A tryptophan on a helix, next to a beta strand that a binder can pair with, is the landmark of this site. It belongs to the AP complex sigma subunit from Saccharomycetales.

Here is that target: MIHAILVFNNDGRPRLVRFYNDTPLAKQQSLLRQVHALVSKRSPTDSCMLHLEDAHVVYRHYATLYFALLVDEHESPLAMLDLIQVFVQTLNACFADVCELDVVFHWEVVAIALGEMIEAGMVVETSLPKITAAVDLMNGR

And here is the starting design, a 72-residue minibinder: QKTLEEAVEEAKEMAKDFGGDVDDDDFVFVEKEVKANLKALAVKDKNGRVVIVVVKDKNGNYNIFFPDGDAQ

Modelled complex:
Amino acid sequence: MIHAILVFNNDGRPRLVRFYNDTPLAKQQSLLRQVHALVSKRSPTDSCMLHLEDAHVVYRHYATLYFALLVDEHESPLAMLDLIQVFVQTLNACFADVCELDVVFHWEVVAIALGEMIEAGMVVETSLPKITAAVDLMNGR
Amino acid sequence: QKTLEEAVEEAKEMAKDFGGDVDDDDFVFVEKEVKANLKALAVKDKNGRVVIVVVKDKNGNYNIFFPDGDAQ
Repeated sequence: MIHAILVFNNDGRPRLVRFYNDTPLAKQQSLLRQVHALVSKRSPTDSCMLHLEDAHVVYRHYATLYFALLVDEHESPLAMLDLIQVFVQTLNACFADVCELDVVFHWEVVAIALGEMIEAGMVVETSLPKITAAVDLMNGR
Repeated sequence: QKTLEEAVEEAKEMAKDFGGDVDDDDFVFVEKEVKANLKALAVKDKNGRVVIVVVKDKNGNYNIFFPDGDAQ
């Protein structure tokens, strides 16, 4: 199960927060802070996977943004990295270049794309053409 | 079973926690937004700048966005 998707900048300020479980606010704040502290110290040669409490963090760093997934042991780390790549590729297909402003200004596209990819913490779609078609239908129709 | 309004209140607390000098005076207006059949609430500051968006997706889950990015 995917517990959360977290997007935050290099300073640790959140830009997008989505929890798929009933995590209390104080725990969400603690997890965000801990995830940022752990990933911001890592070198580019380190694994994009680490442990945090009883979960796994899988992440990618794109310029000023970290894209992090909190998952349980039932999710494949490689599949989670691929999911982040599909998500970023979907945003790139909708915008010329993905940047911090595009995520925050185009929240409707991001919300539609995530709703197509992940349902109740489970991956349900990874086809870029299908995800972008759903975005175009919901947004442009 | 959280409402959009409850999610906005949680998002305000998160913004205060991570935003340095952010306090309740920075959350002046709450406006309903409807785009692409998504239901959302936008929180604006005194200057009309959107600082929080909470949106319910087609699956009933809440996405919290923090559009306030004065840093260029």

Every structure and binding outcome you will meet was computed, and nothing was measured.

At the start, the binder's fourth strand paired with target R15 and V17. Its first helix lay against target L25, Q29, L32 and R33, and several side chains from its sheet surrounded that tryptophan, W107. Each trial made replacements in the best design so far, which I'll call the template.

The first trial combined E13->N, L38->A and D57->Y. Binder E13 had touched target L25, L38 had rested on target E108 and I112, and D57 had formed a salt bridge with target R18. When introduced into this binder, the replacements severely impaired predicted binding. No reliable pose emerged. Losing both packing and a charge pair may have been too much.

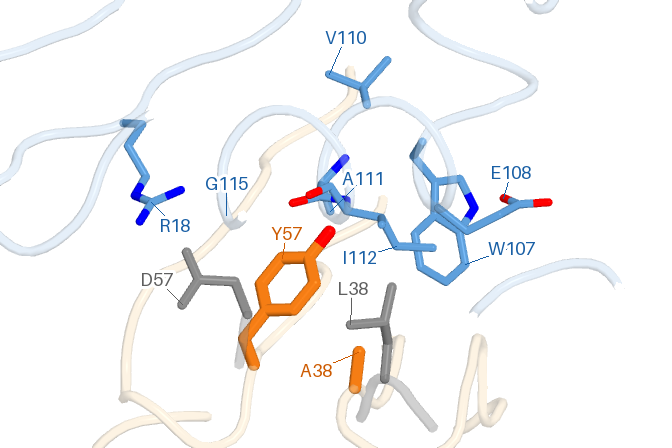
D57->Y and L38->A are overlaid on the earlier pose near target R18, E108 and I112, with old side chains gray, new ones orange and target residues blue. Only one of the repeated predictions is pictured each time, with dashes for its possible hydrogen bonds; the description keeps to bonds found in a majority of the models.

Next came E10->N, F65->K and F66->M. Binder E10 had touched target L25, while F65 sat among target L16, W107 and V110, and F66 lay on target P14 and R15. The effect on computed binding was strongly negative, and the binder could not be placed with confidence. I suspect the charged lysine in a hydrophobic patch, though it wasn't tested alone.

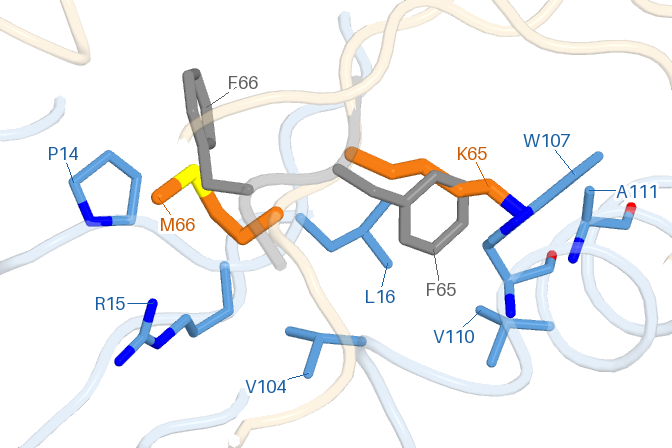
F65->K and F66->M are overlaid on the earlier pose beside target P14, L16 and W107.

The third trial paired M14->L with K35->R. The methionine had reached target P14, V17 and L32, and the lysine had lain on target W107. Afterward, the binder showed a large loss in predicted affinity. The leucine met target L25 and Q29 instead, and the arginine only grazed target N139 and R141. Either change in packing could have been responsible.

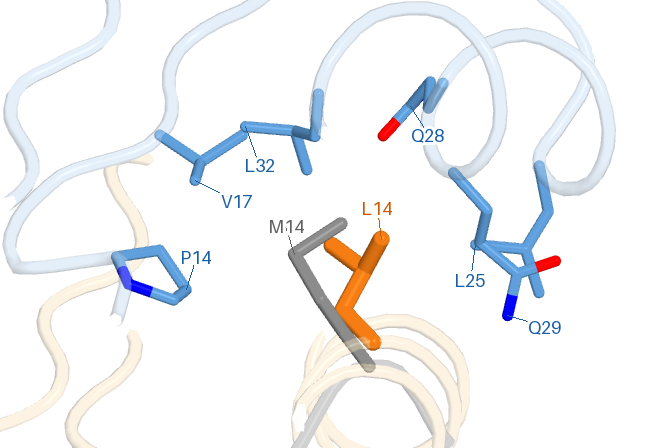
M14->L is shown among target P14, V17, L25, Q29 and L32.

The fourth trial made E10->K, beside target L25, and F18->L, where the ring had nestled among target P14, Q29, L32 and R33. Adding these made modelled binding much weaker, with no trustworthy pose. Perhaps leucine underfilled the ring's space, or the charge reversal was costly.

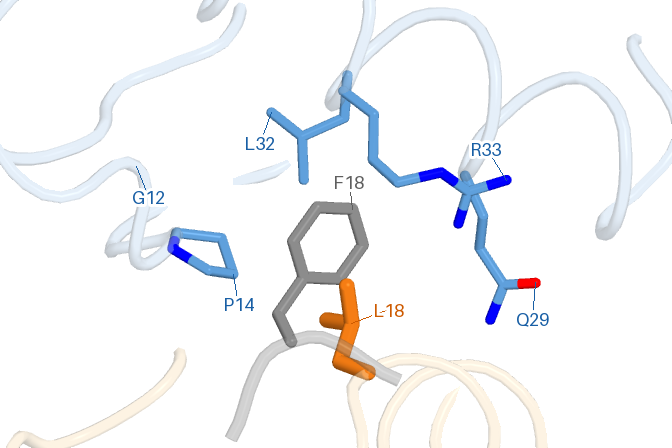
F18->L is shown with target P14, Q29, L32 and R33.

The fifth trial brought I64->V and P67->F. Binder I64 had shared a backbone hydrogen bond with target V17, and P67 had touched target V104. Together, the replacements improved predicted binding, and this became the template. Valine kept the backbone bond, while phenylalanine reached both target V104 and F105. That wider hydrophobic contact was the likelier source of the gain.

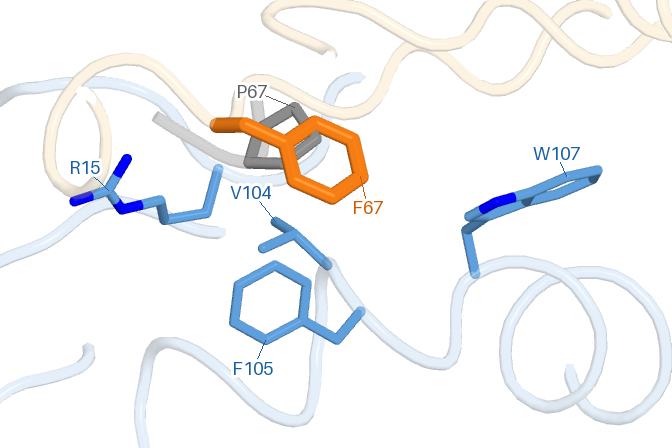
P67->F is shown beside target V104, F105 and W107.

Then came F65->L and F67->W. Binder F65 had contacted target L16, V104, W107 and V110, and F67 had covered target V104 and F105. The predicted effect on binding was sharply negative, leaving no dependable pose. Both new residues were hydrophobic, so size and shape probably mattered at one or both positions.

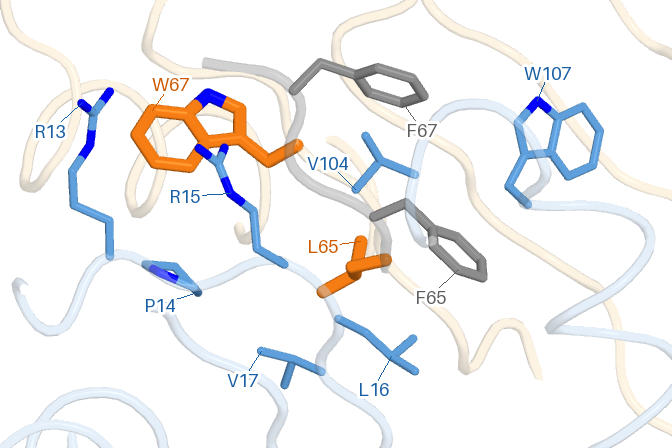
F65->L and F67->W are overlaid on the earlier pose near target L16, V104 and W107.

The seventh trial combined E10->D, N63->I and A71->M. Binder E10 had touched target L25, N63 had hydrogen-bonded to target R18, and A71 had no regular partner. The binder gained predicted affinity and became the template. Aspartate stayed on target L25, isoleucine settled against target L16, R18 and A111, and methionine reached target R15, E100, L101 and V104. The added nonpolar packing plausibly outweighed the lost hydrogen bonding.

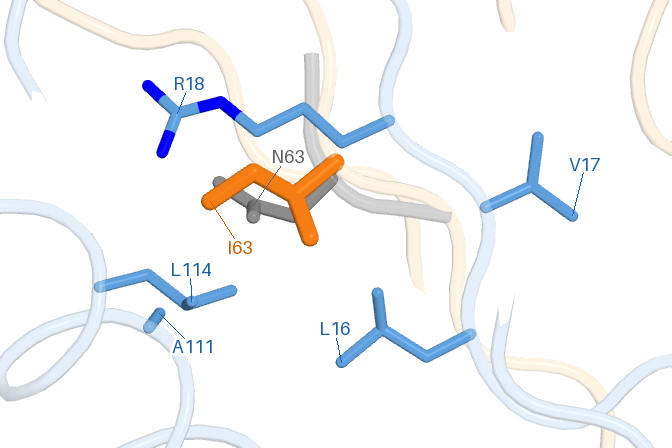
N63->I is shown with target L16, R18 and A111.

The eighth trial tested L38->K and F66->D. The leucine had brushed the target helix around W107, and the phenylalanine had covered target P14, R15 and V17. The pair made computed binding far weaker, and the pose was uncertain. Aspartate presumably could not stand in for the ring, even beside an arginine, though the lysine may have contributed.

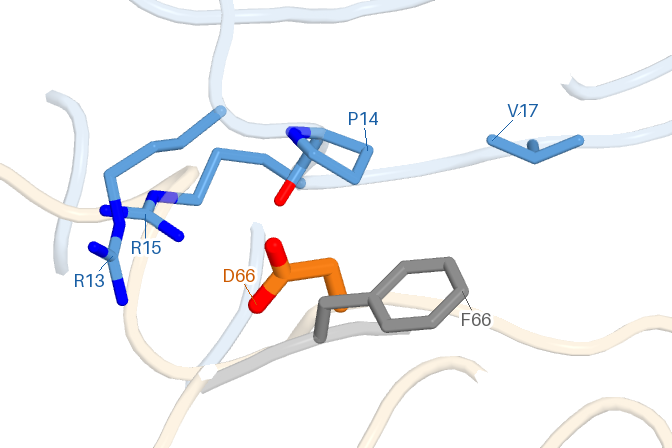
F66->D is overlaid on the earlier pose near target P14, R15 and V17.

The ninth trial made M14->I, D21->P and Y62->F. Binder M14 had by now moved against target L25 and Q28, D21 had no lasting contact, and Y62 skimmed target V17, R18 and F19. These replacements had essentially no effect on predicted binding, so the template stayed. Isoleucine kept target L25, proline grazed target R13, and phenylalanine skimmed the same residues as tyrosine. Such light contacts may have left room for variation.

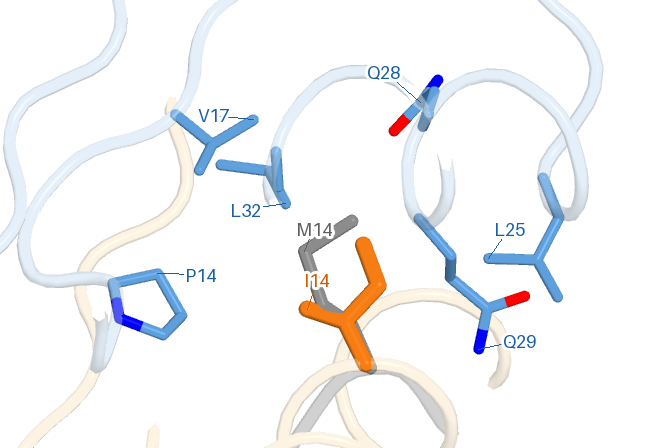
M14->I is shown near target L25, Q28 and Q29.

The tenth trial paired D57->W, at the salt bridge to target R18, with F66->E, over target P14, R15 and V17. The effect on modelled binding was heavily negative, with no convincing pose. An acid at binder position 66 had now accompanied two large losses, suggesting that this surface preferred a ring, although neither acid was tried alone.

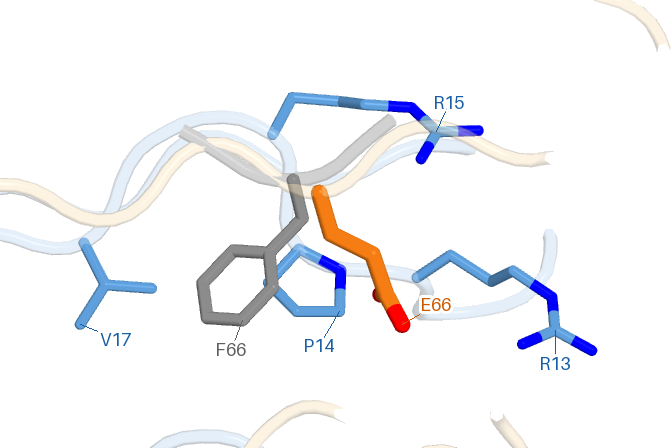
F66->E is shown with target R13, P14, R15 and V17.

Next were V53->A, V64->I and F67->Y, whose old residues had met target W107, V17 and V104, respectively. The binder lost predicted affinity relative to the template. All of those contacts survived, and tyrosine even added a hydrogen bond to the backbone of target V104. Alanine may have covered the tryptophan less well, but the contacts gave no clear explanation.

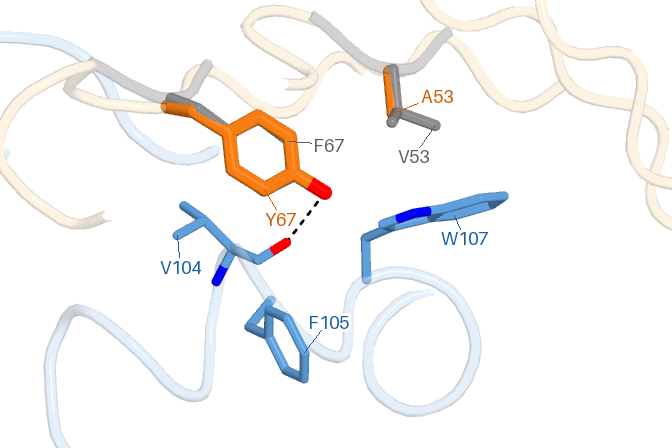
F67->Y and V53->A are shown with target V104, F105 and W107.

The twelfth trial made D17->E and G19->V. Binder D17 had hydrogen-bonded to target Q29 and formed a salt bridge with target R33, while G19 had a backbone hydrogen bond to target R13. Adding the pair made predicted binding tighter, giving a new template. Glutamate kept both partners, and valine traded the hydrogen bond for contact with target P14. Longer reach or extra packing could have helped.

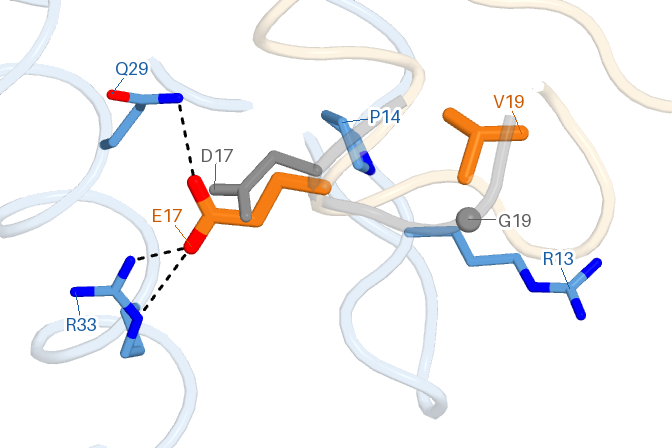
D17->E and G19->V are shown with target R13, P14, Q29 and R33.

The thirteenth trial combined D45->N and N61->D. Binder D45 had no consistent target partner, and N61 had lightly touched target F19, Y20 and A120. Once introduced, the replacements impaired predicted binding. The new aspartate leaned on target Y20, while binder L38 lost target W107 and E108, which may have been the cost.

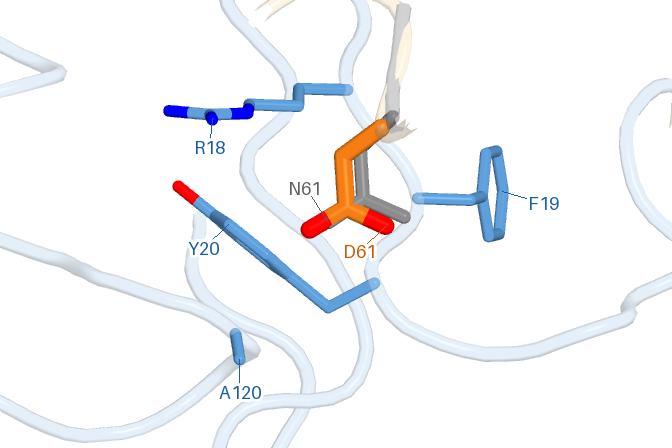
N61->D is shown near target F19, Y20 and A120.

The fourteenth trial paired N61->D with E33->P, where the glutamate had lain against target W107. The computed effect on binding was negative. Aspartate formed a salt bridge with target R18, but proline merely grazed target E108, and binder L38 lost the same contacts. Reduced cover over the tryptophan was a possible cause.

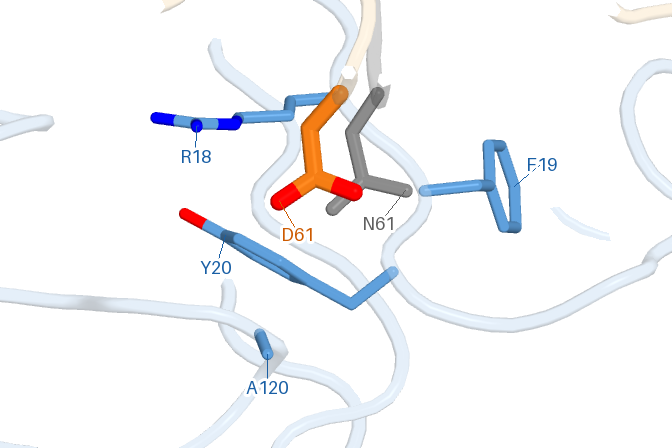
N61->D is shown with target R18, F19 and Y20.

The fifteenth trial joined N61->D to F29->I, at a position without steady target contact. Predicted affinity fell below the template's. Aspartate again paired with target R18, yet binder E33 and L38 both left target W107. N61->D was common to all three losses, so I suspect it unsettled the packing there, though it was never isolated.

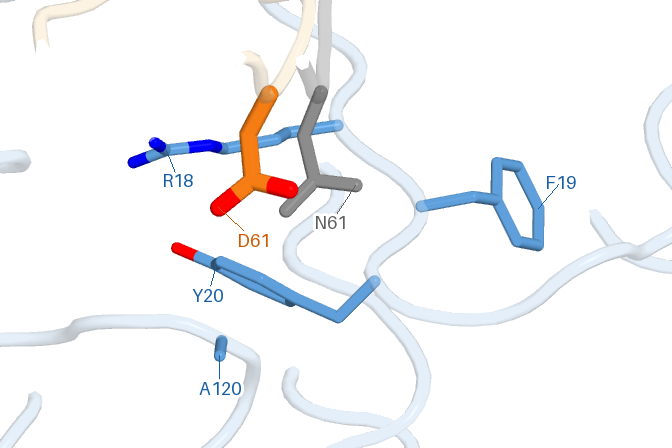
N61->D is shown beside target R18, Y20 and A120.

The sixteenth trial tested M14->I and F67->G. In this template, the methionine had touched target V17 and Q29, and the ring had rested on target V104 and F105. The replacements made modelled binding far weaker. The pose shifted, with isoleucine on target L25 and glycine making backbone hydrogen bonds to target R13 and R15. Since M14->I had been tolerated in other company, the missing ring was the likelier cause.

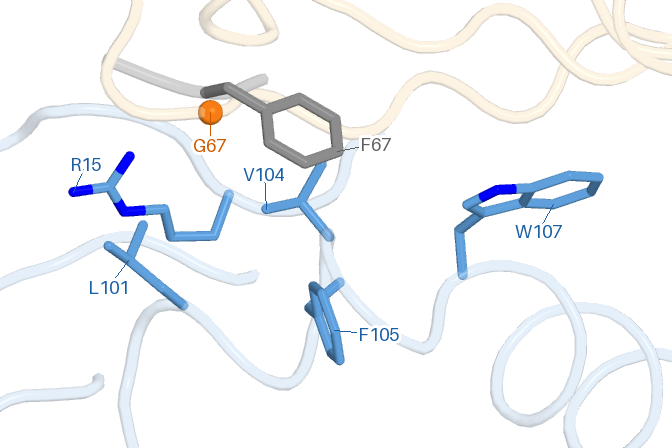
F67->G is shown with target R15, V104 and F105.

So the best design came from the twelfth trial. It carried E10->D, D17->E, G19->V, N63->I, I64->V, P67->F and A71->M, and was predicted to bind far better than the start, with a confidently modelled interface.

Here is its sequence: QKTLEEAVEDAKEMAKEFVGDVDDDDFVFVEKEVKANLKALAVKDKNGRVVIVVVKDKNGNYIVFFFDGDMQ

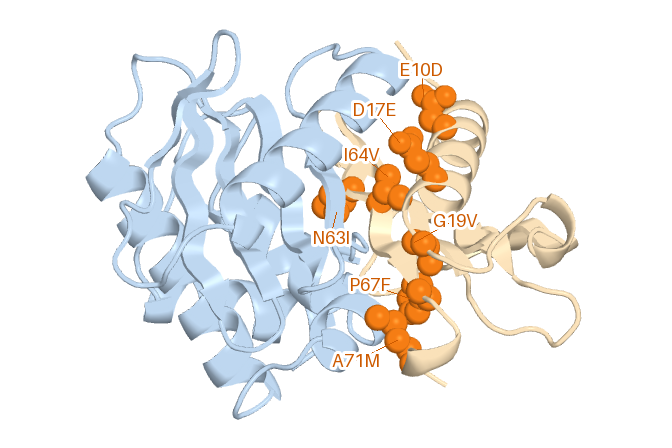
The whole final complex has the target in pale blue and the binder in pale orange, with side chains that differ from the start as orange spheres.

What did this target want? The predictions favored a binder strand paired with target R15 and V17 and lined with hydrophobic side chains: I63 against target L16 and A111, F65 against target W107, F66 over target P14, and F67 on target V104 and F105, with M71 extending that patch. They favored keeping target W107 covered by binder E33, K35, L38, A40, V53 and V55, and target P14 by binder F18 and V19. Around this core, binder acids E17, D57 and D68 met target arginines.

Because replacements always came in groups, the warnings are inferences. The predictions disfavored designs that shrank or charged the interface phenylalanines, put tryptophan or tyrosine at binder position 67, swapped binder D57 for an aromatic, or placed aspartate at binder position 61. Above all, they favored keeping the hydrophobic packing intact, even when a new salt bridge was on offer.